# Designing an antibody against a Brevibacillus protein

A tyrosine in a short loop, flanked by an aspartate and a threonine, is the only aromatic residue in an otherwise largely polar site on this putative DNA-binding protein from Brevibacillus. The binder is an antibody Fv. All structures and binding effects here come from computation, not experiment.

Target sequence: MILLETVGQRIRKLRKANNWTQEQFANRVNVSPQKVSNWERDYTSPSVEDIARIAQICNTESDYILTGRTSPLTSSAKSDKHLSEFENLFFFELDKLSEEDKKKALEHVRYLRYIAEQQK

Starting antibody: VH: QVQLQESGPGLVKPSETLSLTCTVSGGPVSGNLKSWIRQPPGKGLEWIGYITASERTSYNPSLKSRVTISVDTAKNQFSLNLNSVTAADTAVYYCARFEEEDGPNPGETIFTVVWGQGTPVTVSS VL: DIVMTQSPLSLPVTPGEPASMSCRSSQSLLDDDGNEVLDWYLQKPGQSPQLLIYLASKRASGVSDRFSGSGSGTNFTLKISRVEAEDVGVYYCMQSVNDVETFGPGTKVDIK

Numbering is sequential along each chain. Antibody residues are marked VH or VL, and unmarked residues belong to the target. Each variant is compared with the baseline, the best design so far.

## 1. VH F98D

VH F98, in CDR-H3, rests against target N38, Y43 and T44. What happens with aspartate there?

The variant is less likely to bind, by the model, and is dropped. The aspartate makes no lasting contact, the pose shifts, and CDR-H2 loses several contacts with target D42. A small, charged side chain probably cannot replace the ring's broad surface.

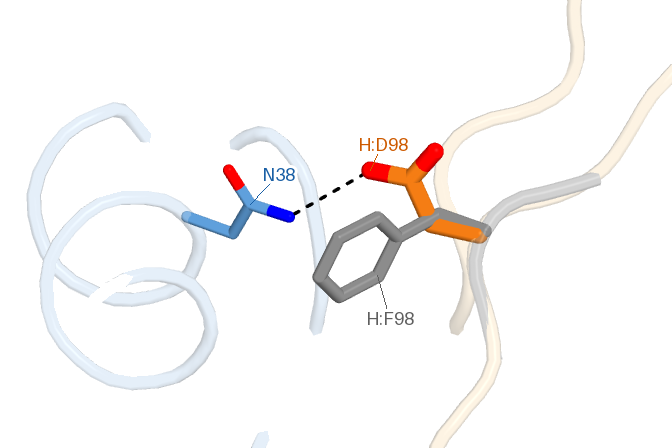
VH F98D near target N38, with the old binder overlaid on the new pose, the old side chain gray, the new one orange and target residues blue. Only one of the repeated predictions is pictured each time, with dashes for its possible hydrogen bonds; some don't hold up in repeat predictions, and the text doesn't count them.

## 2. VH G26S

VH G26, in CDR-H1, has no regular contact with the target. How does serine fare?

It is predicted to be harmless but brings no gain, so the baseline stands. The serine also stays clear of the target, which probably explains the indifference.

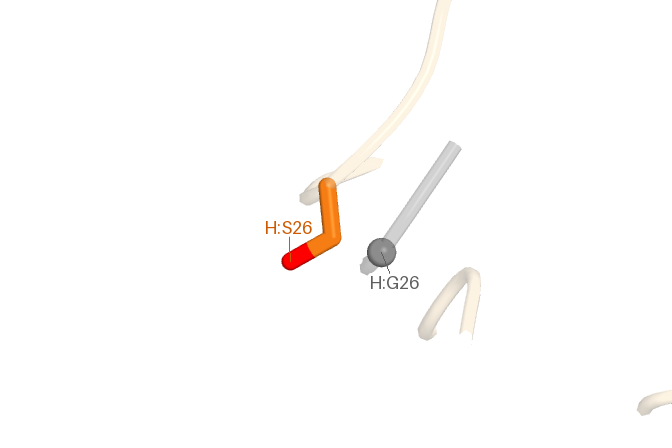
VH G26S, with no target residue close enough to show.

## 3. VH T52D + VH F111Q

In CDR-H2, VH T52 hydrogen-bonds to target D42, while VH F111 in CDR-H3 lies against Q34 and N38. What follows from replacing both?

The pair is predicted to be advantageous and becomes the baseline. VH Q111 hydrogen-bonds to Q34 and N38, plausibly suiting these amides better than a ring does. VH D52 still touches D42, but trades its hydrogen bond for a nearby like charge. Glutamine looks the likelier contributor, though neither substitution is tested alone.

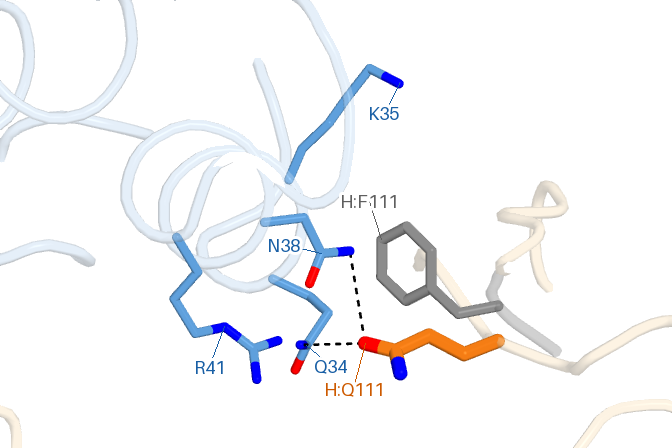
VH F111Q beside target Q34, K35, N38 and R41.

## 4. VH S54D + VL Y54H

VH S54, in CDR-H2, touches target T6 and hydrogen-bonds to D42. Framework residue VL Y54 grazes Q34. What does this pair do?

It is predicted to be severely damaging and is discarded. No reliable pose emerges, so new contacts cannot be read. A second aspartate beside VH D52 and target D42 may concentrate too much negative charge, but the histidine could also contribute.

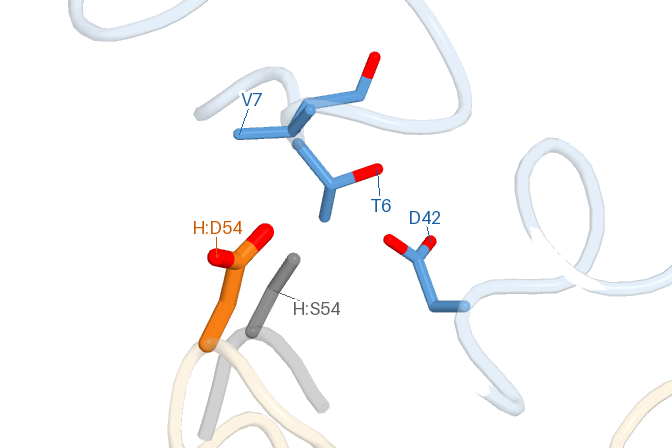
VH S54D near target T6, V7 and D42, with the variant overlaid on the earlier pose.

## 5. VH R56F + VL D33R

VH R56, in CDR-H2, touches target T6. VL D33, in CDR-L1, forms salt bridges with R12 and R15 and hydrogen-bonds to Q22, though it lies near acidic E40. How does the model respond?

The variant is predicted to be harmful and is set aside. VH F56 contacts L4 and T6, while VL R33 loses the salt bridges and sits near R12 and R41. Repulsion among arginines may outweigh the added packing.

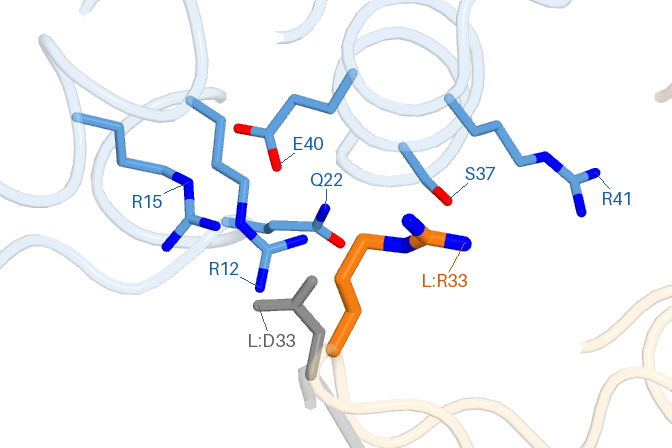
VL D33R among target R12, R15, Q22, E40 and R41.

## 6. VH E100Q + VL D32Y

VH E100, in CDR-H3, makes a salt bridge with target K35, hydrogen-bonds to N38 and touches T44. VL D32 only brushes R12. What comes of neutralizing both?

By the model, this variant is less likely to bind, and the baseline stays. VH Q100 hydrogen-bonds to N38 and T44 but cannot form the salt bridge, and VL Y32 finds no stable contact. The lost charge pairing is a plausible cause.

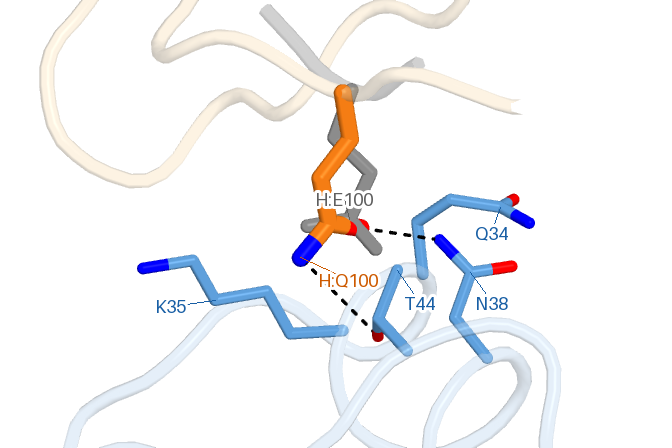
VH E100Q beside target Q34, K35, N38 and T44.

## 7. VH L33N + VL S96T

VH L33, in CDR-H1, leans on target Y43 and shares a backbone hydrogen bond with it. VL S96, in CDR-L3, grazes the same tyrosine. What is the effect?

The pair is predicted to be very harmful and is rejected, with no dependable pose to inspect. Asparagine may be too polar to replace leucine against the ring, although the two substitutions are not separated.

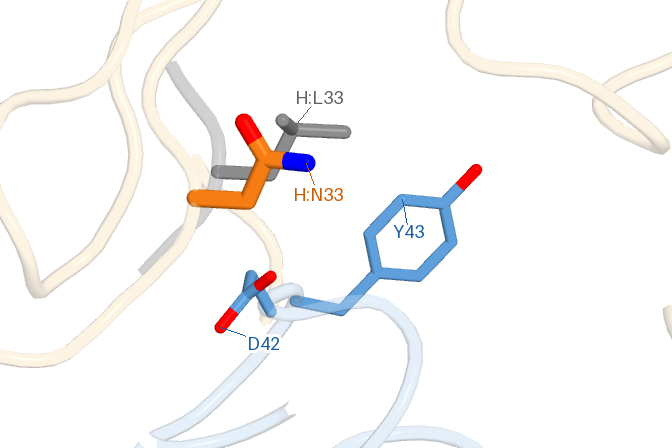
VH L33N near target D42 and Y43.

## 8. VL G34D

VL G34, in CDR-L1, makes no persistent target contact. What does aspartate do here?

It is predicted to be helpful and joins the baseline. The aspartate makes no persistent contact either, so contacts do not explain the gain. An effect on loop shape or longer-range electrostatics is possible.

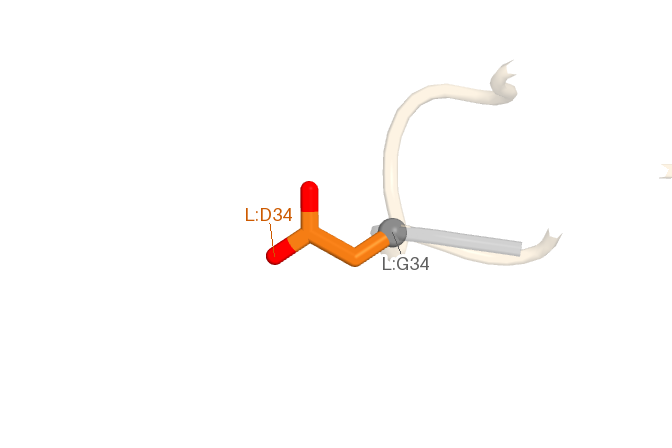
VL G34D, with no target residue near enough to draw.

## 9. VH T109S + VL S96V

VH T109, in CDR-H3, hydrogen-bonds to target S32 and touches Q34 and K35. VL S96 lies at the edge of Y43. How do serine and valine compare?

They are predicted to be tolerated, without benefit, and are not kept. VH S109 retains the hydrogen bond but loses the packing, while VL V96 still skims Y43. Since valine resembles threonine in shape, VH L33N becomes the stronger suspect in variant 7.

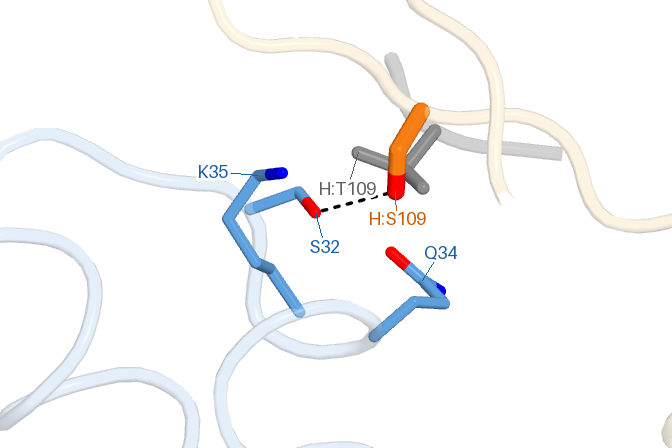
VH T109S beside target S32, Q34 and K35.

## 10. VH F98L + VL D33N

VH F98 spans target N38, Y43 and T44, and VL D33 pairs with R12 and R15. Where do these chemically similar replacements lead?

The model makes this variant far less likely to bind, so it is dropped. VH L98 reaches only Y43. VL N33 hydrogen-bonds to R15 and touches Q22, but forms no salt bridges. Reduced packing and lost charge may both count.

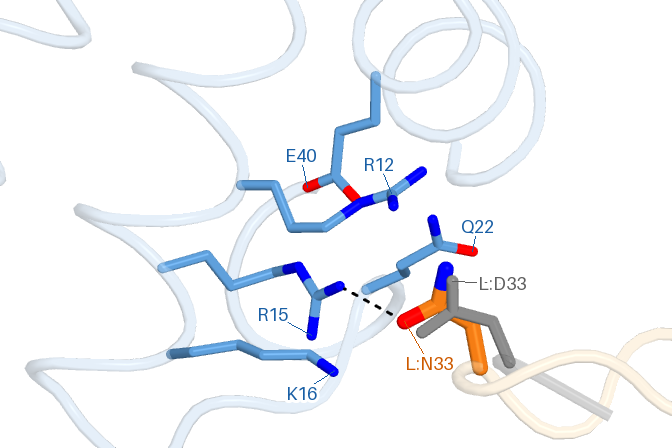
VL D33N among target R12, R15, K16, Q22 and E40.

## 11. VH G31S + VH D52Y

VH G31, in CDR-H1, shares a backbone hydrogen bond with target S45. VH D52 sits against the like-charged D42. What results from enlarging both?

The combination is predicted to be highly damaging and is not adopted. VH Y52 touches D42 and hydrogen-bonds to S45 and the T44 backbone. However, VH S31 loses the bond to S45, and VH A53 loses its backbone bond to D42. Added bulk at either position may disturb the close backbone pairing.

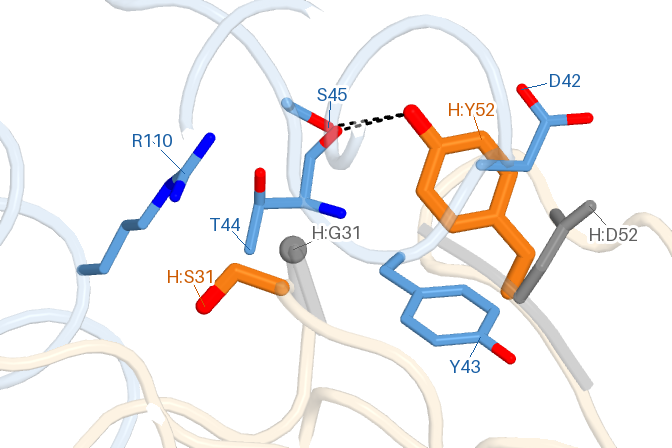
VH G31S + VH D52Y near target D42, Y43, T44 and S45, with the old binder overlaid on the new pose.

## 12. VH N32R + VL E101H

VH N32, in CDR-H1, lightly touches target Y43 and T44, and VL E101, in CDR-L3, brushes Y43. What do arginine and histidine bring?

This variant is more likely to bind, by the model, and becomes the baseline. VH R32 settles against T44, while VL H101 remains marginal. Hydrogen bonds from VH E100 to T44 and VH Q111 to N38 disappear. Closer packing or less negative charge near D42 might compensate, but the credit cannot be assigned.

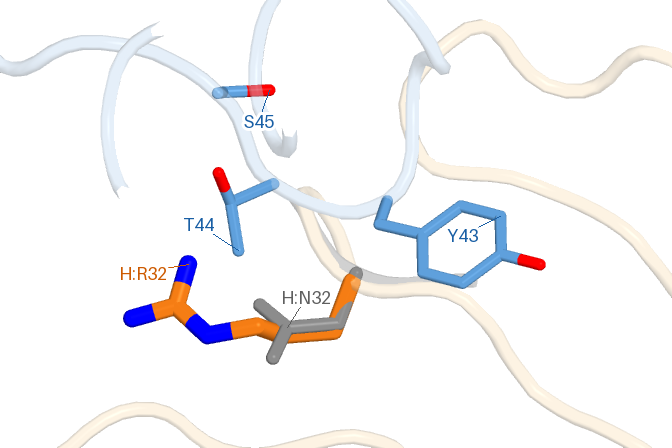
VH N32R beside target Y43, T44 and S45.

## 13. VL D32S + VL D33Y

VL D32 grazes target R12, while VL D33 bridges R12 and R15 and touches Q22. How does this pair perform?

It is predicted to be damaging, leaving the baseline unchanged. VL S32 still grazes R12. VL Y33 hydrogen-bonds to R12 and E40 and lies against R12 and Q22, but these neutral contacts apparently do not replace the salt bridges.

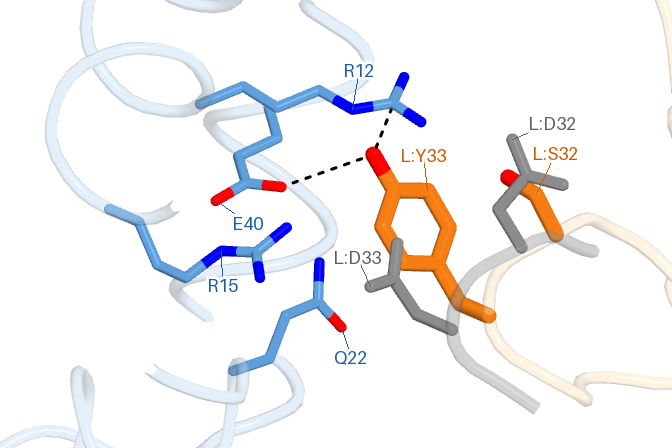
VL D32S + VL D33Y near target R12, R15, Q22 and E40.

## 14. VH T109V

VH T109 hydrogen-bonds to target S32 and touches Q34. What happens when a methyl replaces its hydroxyl?

The substitution is predicted to be tolerated, with no advantage, and is not retained. Valine keeps the Q34 contact and loses the hydrogen bond. Together with variant 9, this suggests that neither contact is individually essential.

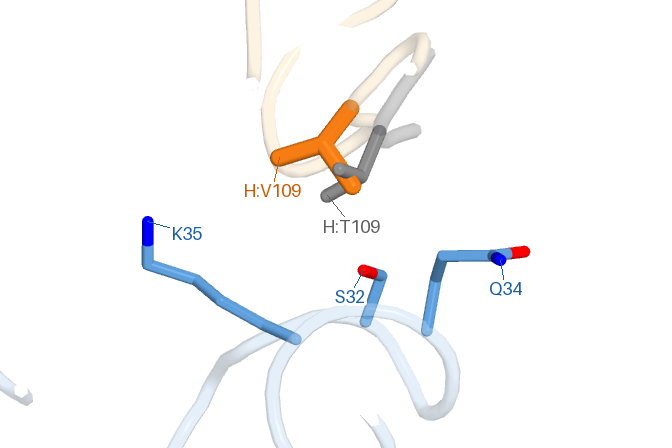
VH T109V beside target S32, Q34 and K35.

## What this target wants

The best design is variant 12, carrying VH N32R + VH T52D + VH F111Q + VL G34D + VL E101H. By the model, it is far more likely to bind than the starting antibody, and its interface is confidently predicted.

Final antibody: VH: QVQLQESGPGLVKPSETLSLTCTVSGGPVSGRLKSWIRQPPGKGLEWIGYIDASERTSYNPSLKSRVTISVDTAKNQFSLNLNSVTAADTAVYYCARFEEEDGPNPGETIQTVVWGQGTPVTVSS VL: DIVMTQSPLSLPVTPGEPASMSCRSSQSLLDDDDNEVLDWYLQKPGQSPQLLIYLASKRASGVSDRFSGSGSGTNFTLKISRVEAEDVGVYYCMQSVNDVHTFGPGTKVDIK

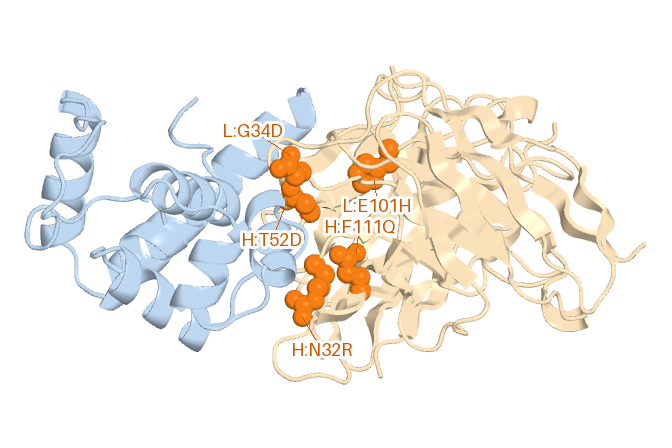
The final complex, with the target pale blue, the antibody pale orange and side chains that differ from the start as orange spheres.

The predictions favor a close fit to the target loop from D42 to S45. VH G31, VH L33 and VH A53 bond to its backbone, and VH S54 and VH R56 engage D42. Around Y43, they favor leucine at VH 33 and the broad ring of VH F98, with VH R32 against T44.

On the neighboring helices, they favor acidic side chains: VL D33 for R12 and R15, and VH E100 for K35. Glutamine at VH 111 appears to suit Q34. Aspartate at VL 34 helps for unclear reasons, while VH 109 accepts several small side chains.

The models argue against removing those salt bridges, shrinking VH F98, making VH 33 polar, adding another acid beside D42, or adding bulk at VH 31 and VH 52 together. Most of this evidence comes from paired substitutions, so individual assignments remain inferences.